# Nanobody design review: ribosomal protein bS6

The target is small ribosomal subunit protein bS6 from Actinomycetota.

Target sequence: MMIGYEILLMLDPELPDDRQEEIVARVREGIEGSGGSWGAHDVWGRRRLAYEIDHKAEGVYHLLTFDAEPEALAEVSRVLKITDGVMRHLAVKRTEATGPARPLETRVEHRQDSEDQATPVG

Starting nanobody, numbered sequentially along the chain: QVQLQESGGGLVQPGGSLRLSCAASGSIRSINIMGWYRQTPGNQRELVATIINDLFPNYADSLKGRFTISRENAENTVYLQMNSLKPEDTAIYYCKYEQGSGSGGPLVYWGQGTQVTVSS

The two are predicted to dock like this:
């Protein structure tokens, strides 16, 4: 069963860009190789980290969105935990909340009024 | 769209405490970053604290130990407990919310800000 997931990667800011791309590509390959479907890759950029966590002041944040079986997510998470340069990652299931706190994306693609109609005068 | 409602600012004496809160509503995504920034006139906004969901609190170095960020997951509400306040903490405190856009960078939302004044 394919389930929607998001991963927030927090990478060592000293990693070269090509190493950061390589890490993300490995995740994508793992997801697609297991029959999953890649969604999106948002780069949130360089951010401060909690000082007491790993003694680095900043990390580079990447948000990854995909659909996969739970076993594929588990394997991706395992690999990320042992990958040089990955300081932390957070993996969450995209679950639809019932009630008032349901997250909704902006409806930019909702062009309800893009239609022009021929109206008879009368 | 995400709306942010801040509260809890005000006037306090040096050494005092305040608790700010920021409630997020609307199209909330499963991973988001909320945080607090502050600004004095003529200066850029500076980081105070951030938190990812209810995990991984992060603080500006100069504020470590005096301020605590926390979050109620079910309410999408972040709090900033500010203790041992000093006159240099006087600023407008802004709530920030970030979530995925699907197109390369985050969607970023800011609150209107709440004034904190530390004065004897």

Each effect reflects how a structure prediction model rates the interface, so structures and outcomes alike are computed, not measured.

## 1. Ile28Thr and Tyr109Arg

Neither binder Ile28 in CDR1 nor Tyr109 in CDR3 holds a steady target contact. Their joint replacement scores below the starting design, which remains the reference. The new residues make no lasting contact either, but the binder shifts and loses packing on target Ile7 and Ala50, suggesting an indirect effect.

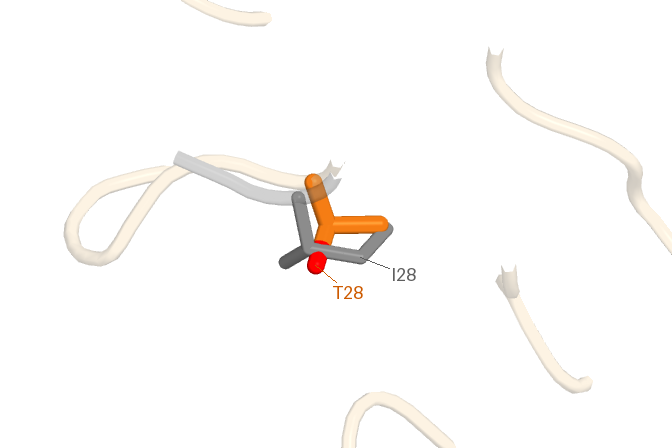
Ile28Thr, with the old binder overlaid on the new pose: the old side chain is gray, the new one orange, and target residues, blue elsewhere, are too distant to draw. Each close-up shows one of several predicted models, with close polar atoms joined by dashes; only those that persist from model to model count as bonds in the text.

## 2. Ile31His and Gly100Leu

In CDR1, Ile31 packs against target Glu6, Ile7, Leu8, Leu63 and Val92, and its backbone hydrogen-bonds to Glu6. Gly100 in CDR3 grazes target Asp42, Trp44 and Leu63. Predicted binding is greatly reduced, and the binder cannot be placed confidently. Histidine may suit this largely hydrophobic patch poorly, or leucine may crowd CDR3.

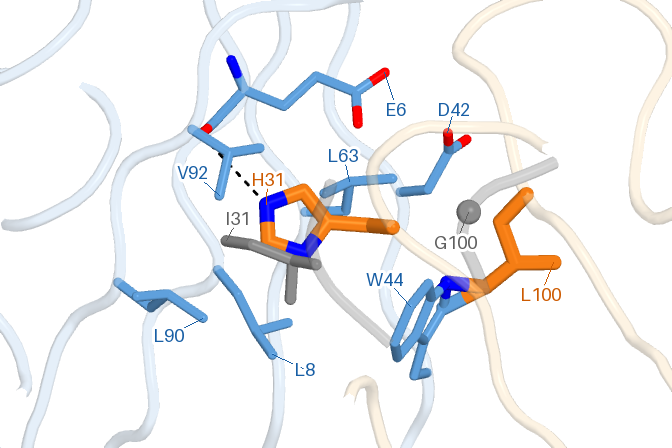
Ile31His and Gly100Leu among target Glu6, Leu8, Asp42, Trp44 and Leu63.

## 3. Ile31Tyr

This step changes only Ile31, on the patch around target Leu8, Leu63 and Val92. The replacement is predicted to be severely damaging. No reliable pose emerges, plausibly because an aromatic ring is too bulky for a site that accepts a branched aliphatic chain.

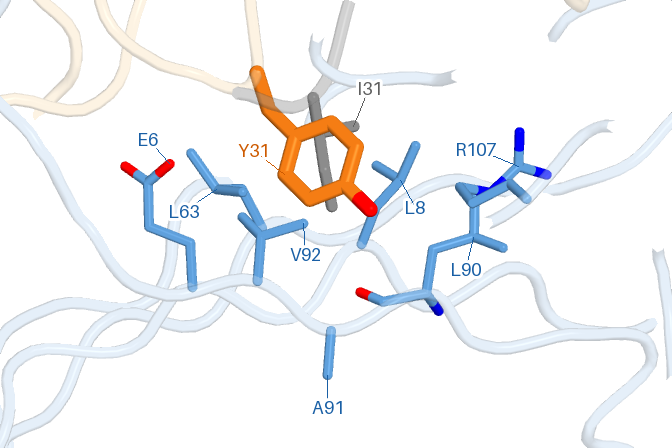
Ile31Tyr with target Glu6, Leu8, Leu63, Leu90 and Val92.

## 4. Gly102Arg and Pro106Arg

In CDR3, the Gly102 backbone hydrogen-bonds to target Asp42, and Pro106 rests on target Trp44. The variant is expected to be a weaker binder. Arg102 and Arg106 form salt bridges with target Glu96 and Asp116 respectively, but Arg106 also approaches the like-charged target Arg47. Backbone bonds to target Asp42 and Val43 are lost, probably outweighing the new charge pairs.

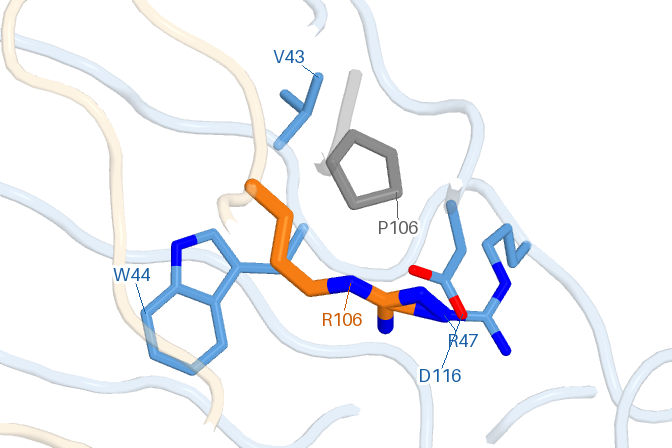
Pro106Arg beside target Val43, Trp44, Arg47 and Asp116.

## 5. Ser30Asp and Ser101Arg

Ser30 in CDR1 lies against target Arg94, while Ser101 in CDR3 bonds through its backbone to target Asp42. The pair scores below the reference. Asp30 keeps its Arg94 contact but brings negative charge near target Glu6, and Arg101 only brushes Asp42. Repulsion and lost CDR3 backbone bonds could each contribute.

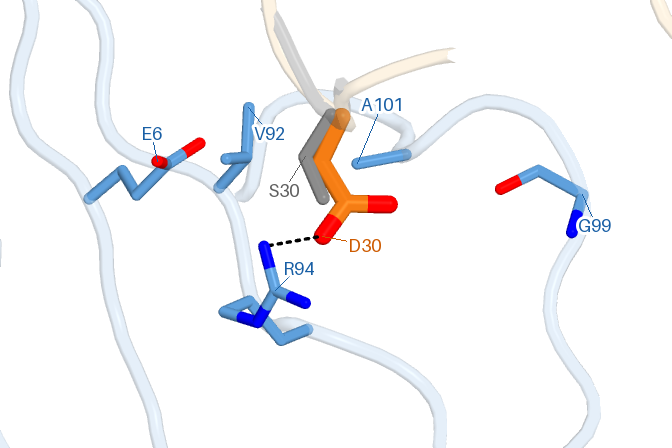
Ser30Asp near target Glu6 and Arg94, with the old binder overlaid on the new pose.

## 6. Leu55Glu and Gln99Pro

Leu55 in CDR2 lightly touches target Leu90, as Gln99 in CDR3 does target Trp44. Predicted binding is reduced. Glu55 stays marginal, Pro99 has no steady contact, and binder Ser101 loses its bond to target Asp42. A charge beside leucine may be unfavorable, or proline may distort the loop.

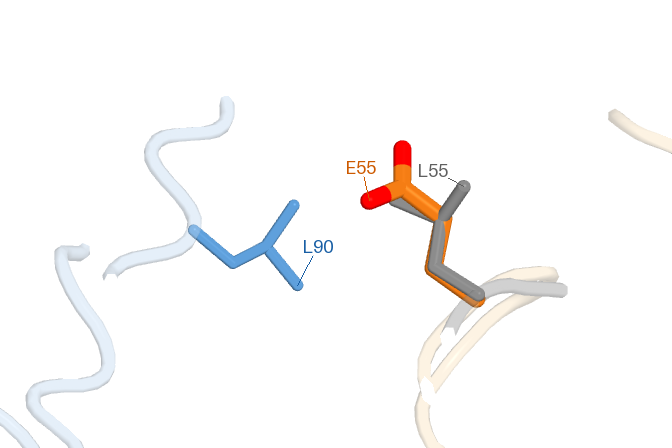
Leu55Glu next to target Leu90.

## 7. Ile31Leu

Binder Ile31, seated among target Glu6, Ile7, Leu8, Leu63 and Val92, becomes its isomer. This replacement is predicted to be advantageous and enters the reference. In a shifted pose, Leu31 keeps the backbone bond to Glu6 and all the packing except that on Ile7. No added contact explains the gain, though moving the branch point outward may improve the fit.

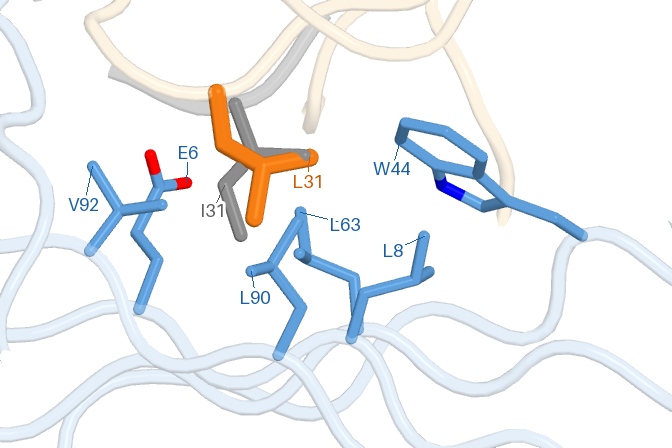
Ile31Leu among target Glu6, Leu8, Leu63 and Val92, with the old binder overlaid on the new pose.

## 8. Leu31Ile and Asn32Gly

Binder Leu31 occupies the hydrophobic patch, while neighboring Asn32 has no stable target partner. Replacing both gives a design that scores below the reference. Ile31 keeps the same contacts and adds target Leu90, and Gly32 stays unengaged. The result agrees with the preference for leucine in step 7, although glycine may also loosen CDR1.

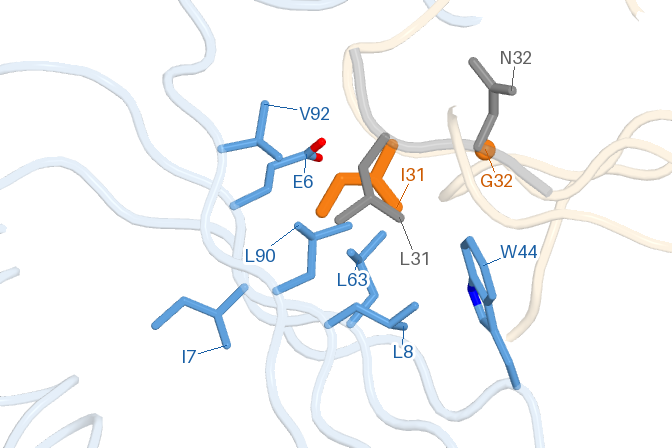
Leu31Ile and Asn32Gly with target Glu6, Leu8, Leu63, Leu90 and Val92.

## 9. Ile28Val and Phe56Tyr

In the current reference, binder Ile28 contacts target Gly99, and Phe56 in CDR2 leans on target Arg88. Predicted binding is improved, and both replacements carry forward. Val28 skims target Thr95, Tyr56 stays on Arg88, and binder Asn58 gains a bond to the target Arg48 backbone, though Leu31 loses its bond to target Glu6. A hydroxyl may suit the polar surroundings of Arg88, but neither replacement is tested alone.

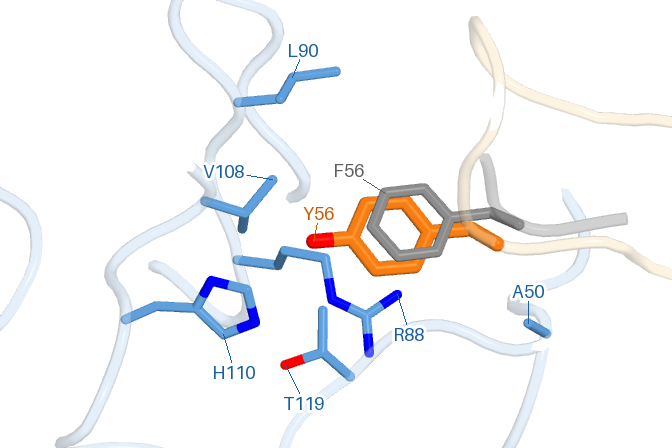
Phe56Tyr near target Ala50, Arg88 and Leu90.

## 10. Leu31Asn and Glu98Ile

Binder Leu31 fills the hydrophobic patch, and Glu98 in CDR3 forms a salt bridge with target Arg47. This variant is expected to be a much weaker binder. It adopts a different pose, with Asn31 packing only against target Leu63 and Ile98 grazing target Leu49. Two anchors have probably been removed together.

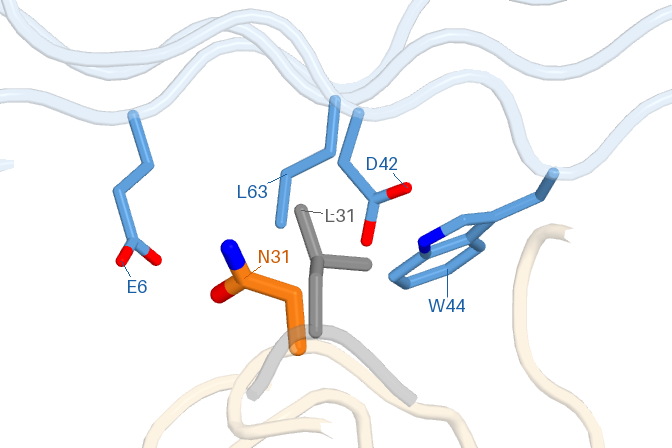
Leu31Asn with target Glu6, Asp42, Trp44 and Leu63, with the old binder overlaid on the new pose.

## 11. Ser30His and Ile52Leu

Binder Ser30 now hydrogen-bonds to the backbone of target Lys93 and Thr95, while Ile52 in CDR2 sits against target Leu8 and Tyr61. The combination is predicted to be damaging. His30 trades those bonds for packing on target Val92 and Pro103, and Leu52 exchanges Tyr61 for target Leu90. Losing serine's small hydroxyl side chain is a plausible cause, as is the altered CDR2 packing.

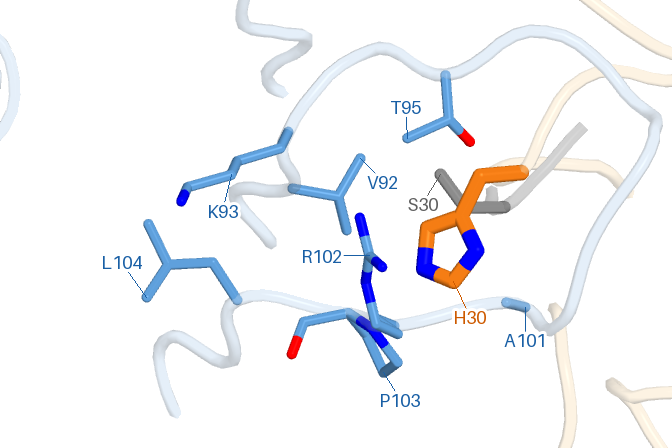
Ser30His beside target Val92, Lys93, Thr95 and Pro103.

## 12. Arg29Thr and Asn58Leu

Arg29 in CDR1, initially salt-bridged to target Glu6, now only skims it and Thr95. Asn58 in CDR2 bonds to the target Arg48 backbone and packs along Arg48, Leu49 and Ala50. The pair scores above the reference and is kept. Thr29 remains peripheral, Leu58 lies against Arg48 and Ala50, and Leu31 regains its backbone bond to Glu6. Nonpolar packing may compensate for the lost Asn58 bond, but the credit cannot be divided.

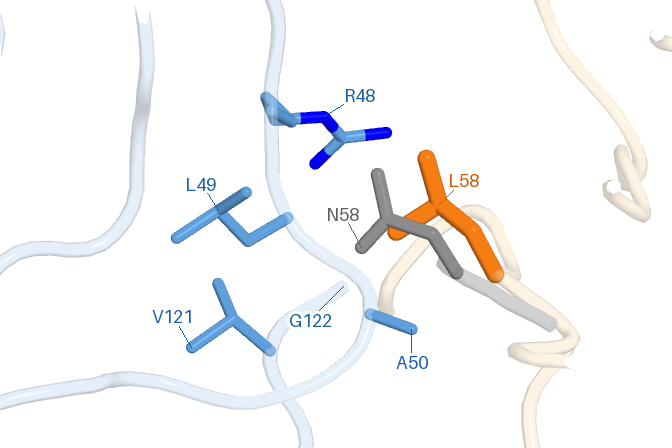
Asn58Leu against target Arg48, Leu49 and Ala50.

## 13. Pro57Val and Leu58Gln

In CDR2, Pro57 just reaches target Ala50, while Leu58 rests on it and Arg48. Predicted binding is sharply reduced. Val57 remains marginal, and Gln58 retains only Arg48. Polar glutamine may fit Ala50 poorly, and removing proline may relax a useful loop shape.

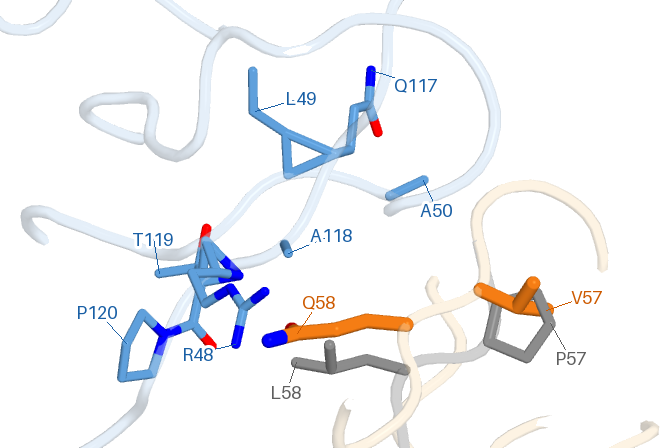
Pro57Val and Leu58Gln near target Arg48, Leu49 and Ala50.

## 14. Thr29Ile and Pro57Leu

Binder Thr29 and Pro57 make glancing contacts with target Glu6 and Ala50 respectively. This step scores far below the reference. Ile29 reaches target Glu96 and Leu57 disengages, while contacts elsewhere with target Leu8, Ala50 and Val43 are lost. Together with step 13, this suggests a structural role for Pro57, although neither step isolates it.

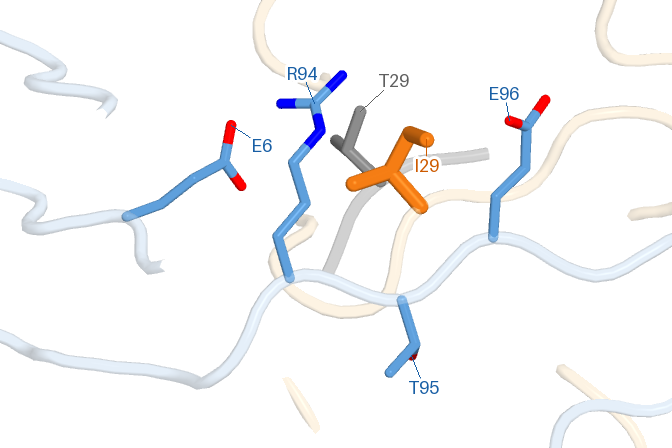
Thr29Ile with target Glu6, Arg94, Thr95 and Glu96.

## 15. Val28Ile and Tyr59Leu

Val28 in CDR1 brushes target Ala97, and Tyr59 in CDR2 brushes target Arg48. The replacements are predicted to be tolerated, with little change either way, so the reference stands. Ile28 has no steady contact and Leu59 only skims Arg48, consistent with both lying at the rim of the interface.

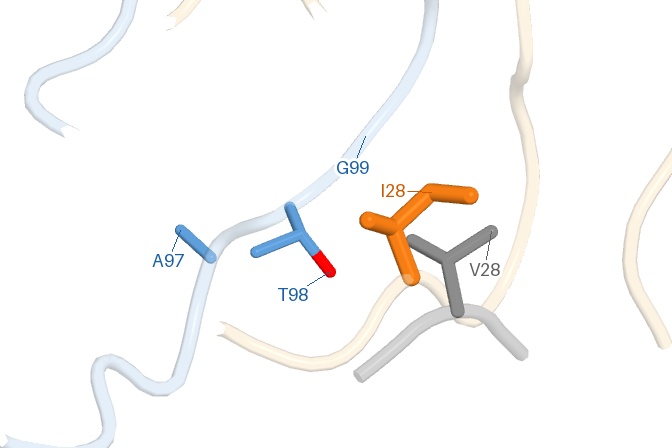
Val28Ile near target Ala97, Thr98 and Gly99.

## 16. Glu98Lys

This step reverses the charge of binder Glu98, the salt-bridge partner of target Arg47. A far weaker binder is expected. Lys98 pairs with target Glu115 instead, and the shifted binder loses packing on target Leu90, Arg88 and Ala50 despite gaining other contacts. As a lone replacement, it supports the inference that an acid facing Arg47 helps hold the pose.

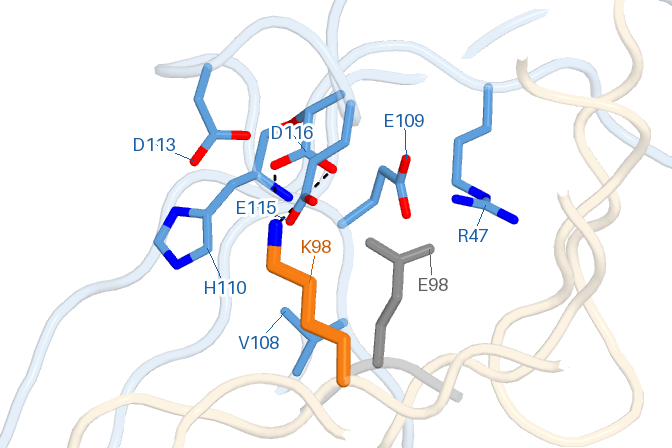
Glu98Lys with target Arg47, Glu115 and Asp116.

## What the target wants from a binder

The best design comes from step 12 and carries Ile28Val, Arg29Thr, Ile31Leu, Phe56Tyr and Asn58Leu. It scores far above the start, with a confidently predicted interface.

Final sequence: QVQLQESGGGLVQPGGSLRLSCAASGSVTSLNIMGWYRQTPGNQRELVATIINDLYPLYADSLKGRFTISRENAENTVYLQMNSLKPEDTAIYYCKYEQGSGSGGPLVYWGQGTQVTVSS

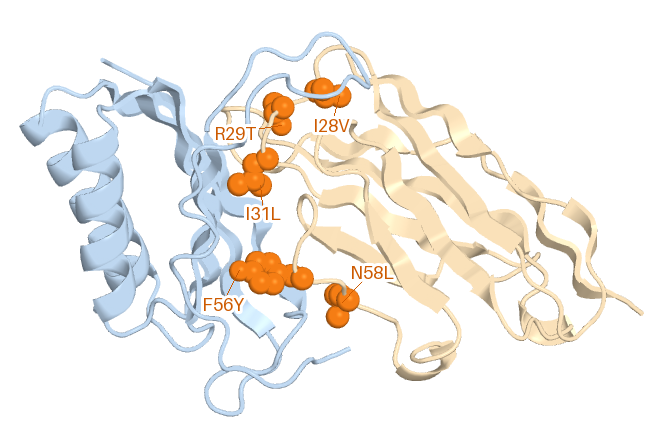
The final complex, with the target pale blue, the binder pale orange and side chains that differ from the start as orange spheres.

The predictions most clearly favor two binder features: an aliphatic residue at 31, preferably leucine, on target Leu8, Leu63, Leu90 and Val92, and glutamate at 98 opposite target Arg47.

Paired replacements give less certain support to serine at 30 near target Thr95, isoleucine at 52 on Leu8, tyrosine at 56 on Arg88, and proline at 57 followed by leucine against Arg48 and Ala50. The favored model also keeps the small residues at binder positions 101 to 104 backbone-bonded to target Asp42, with binder Pro106 and the untested Ile33 on target Trp44.

The predictions disfavor aromatic or polar residues at 31 and positive charge at 98. More tentatively, they argue against an acid at 30, arginines in the CDR3 tip and removal of Pro57. New salt bridges to the target's C-terminal region do not appear to repay the loss of established contacts.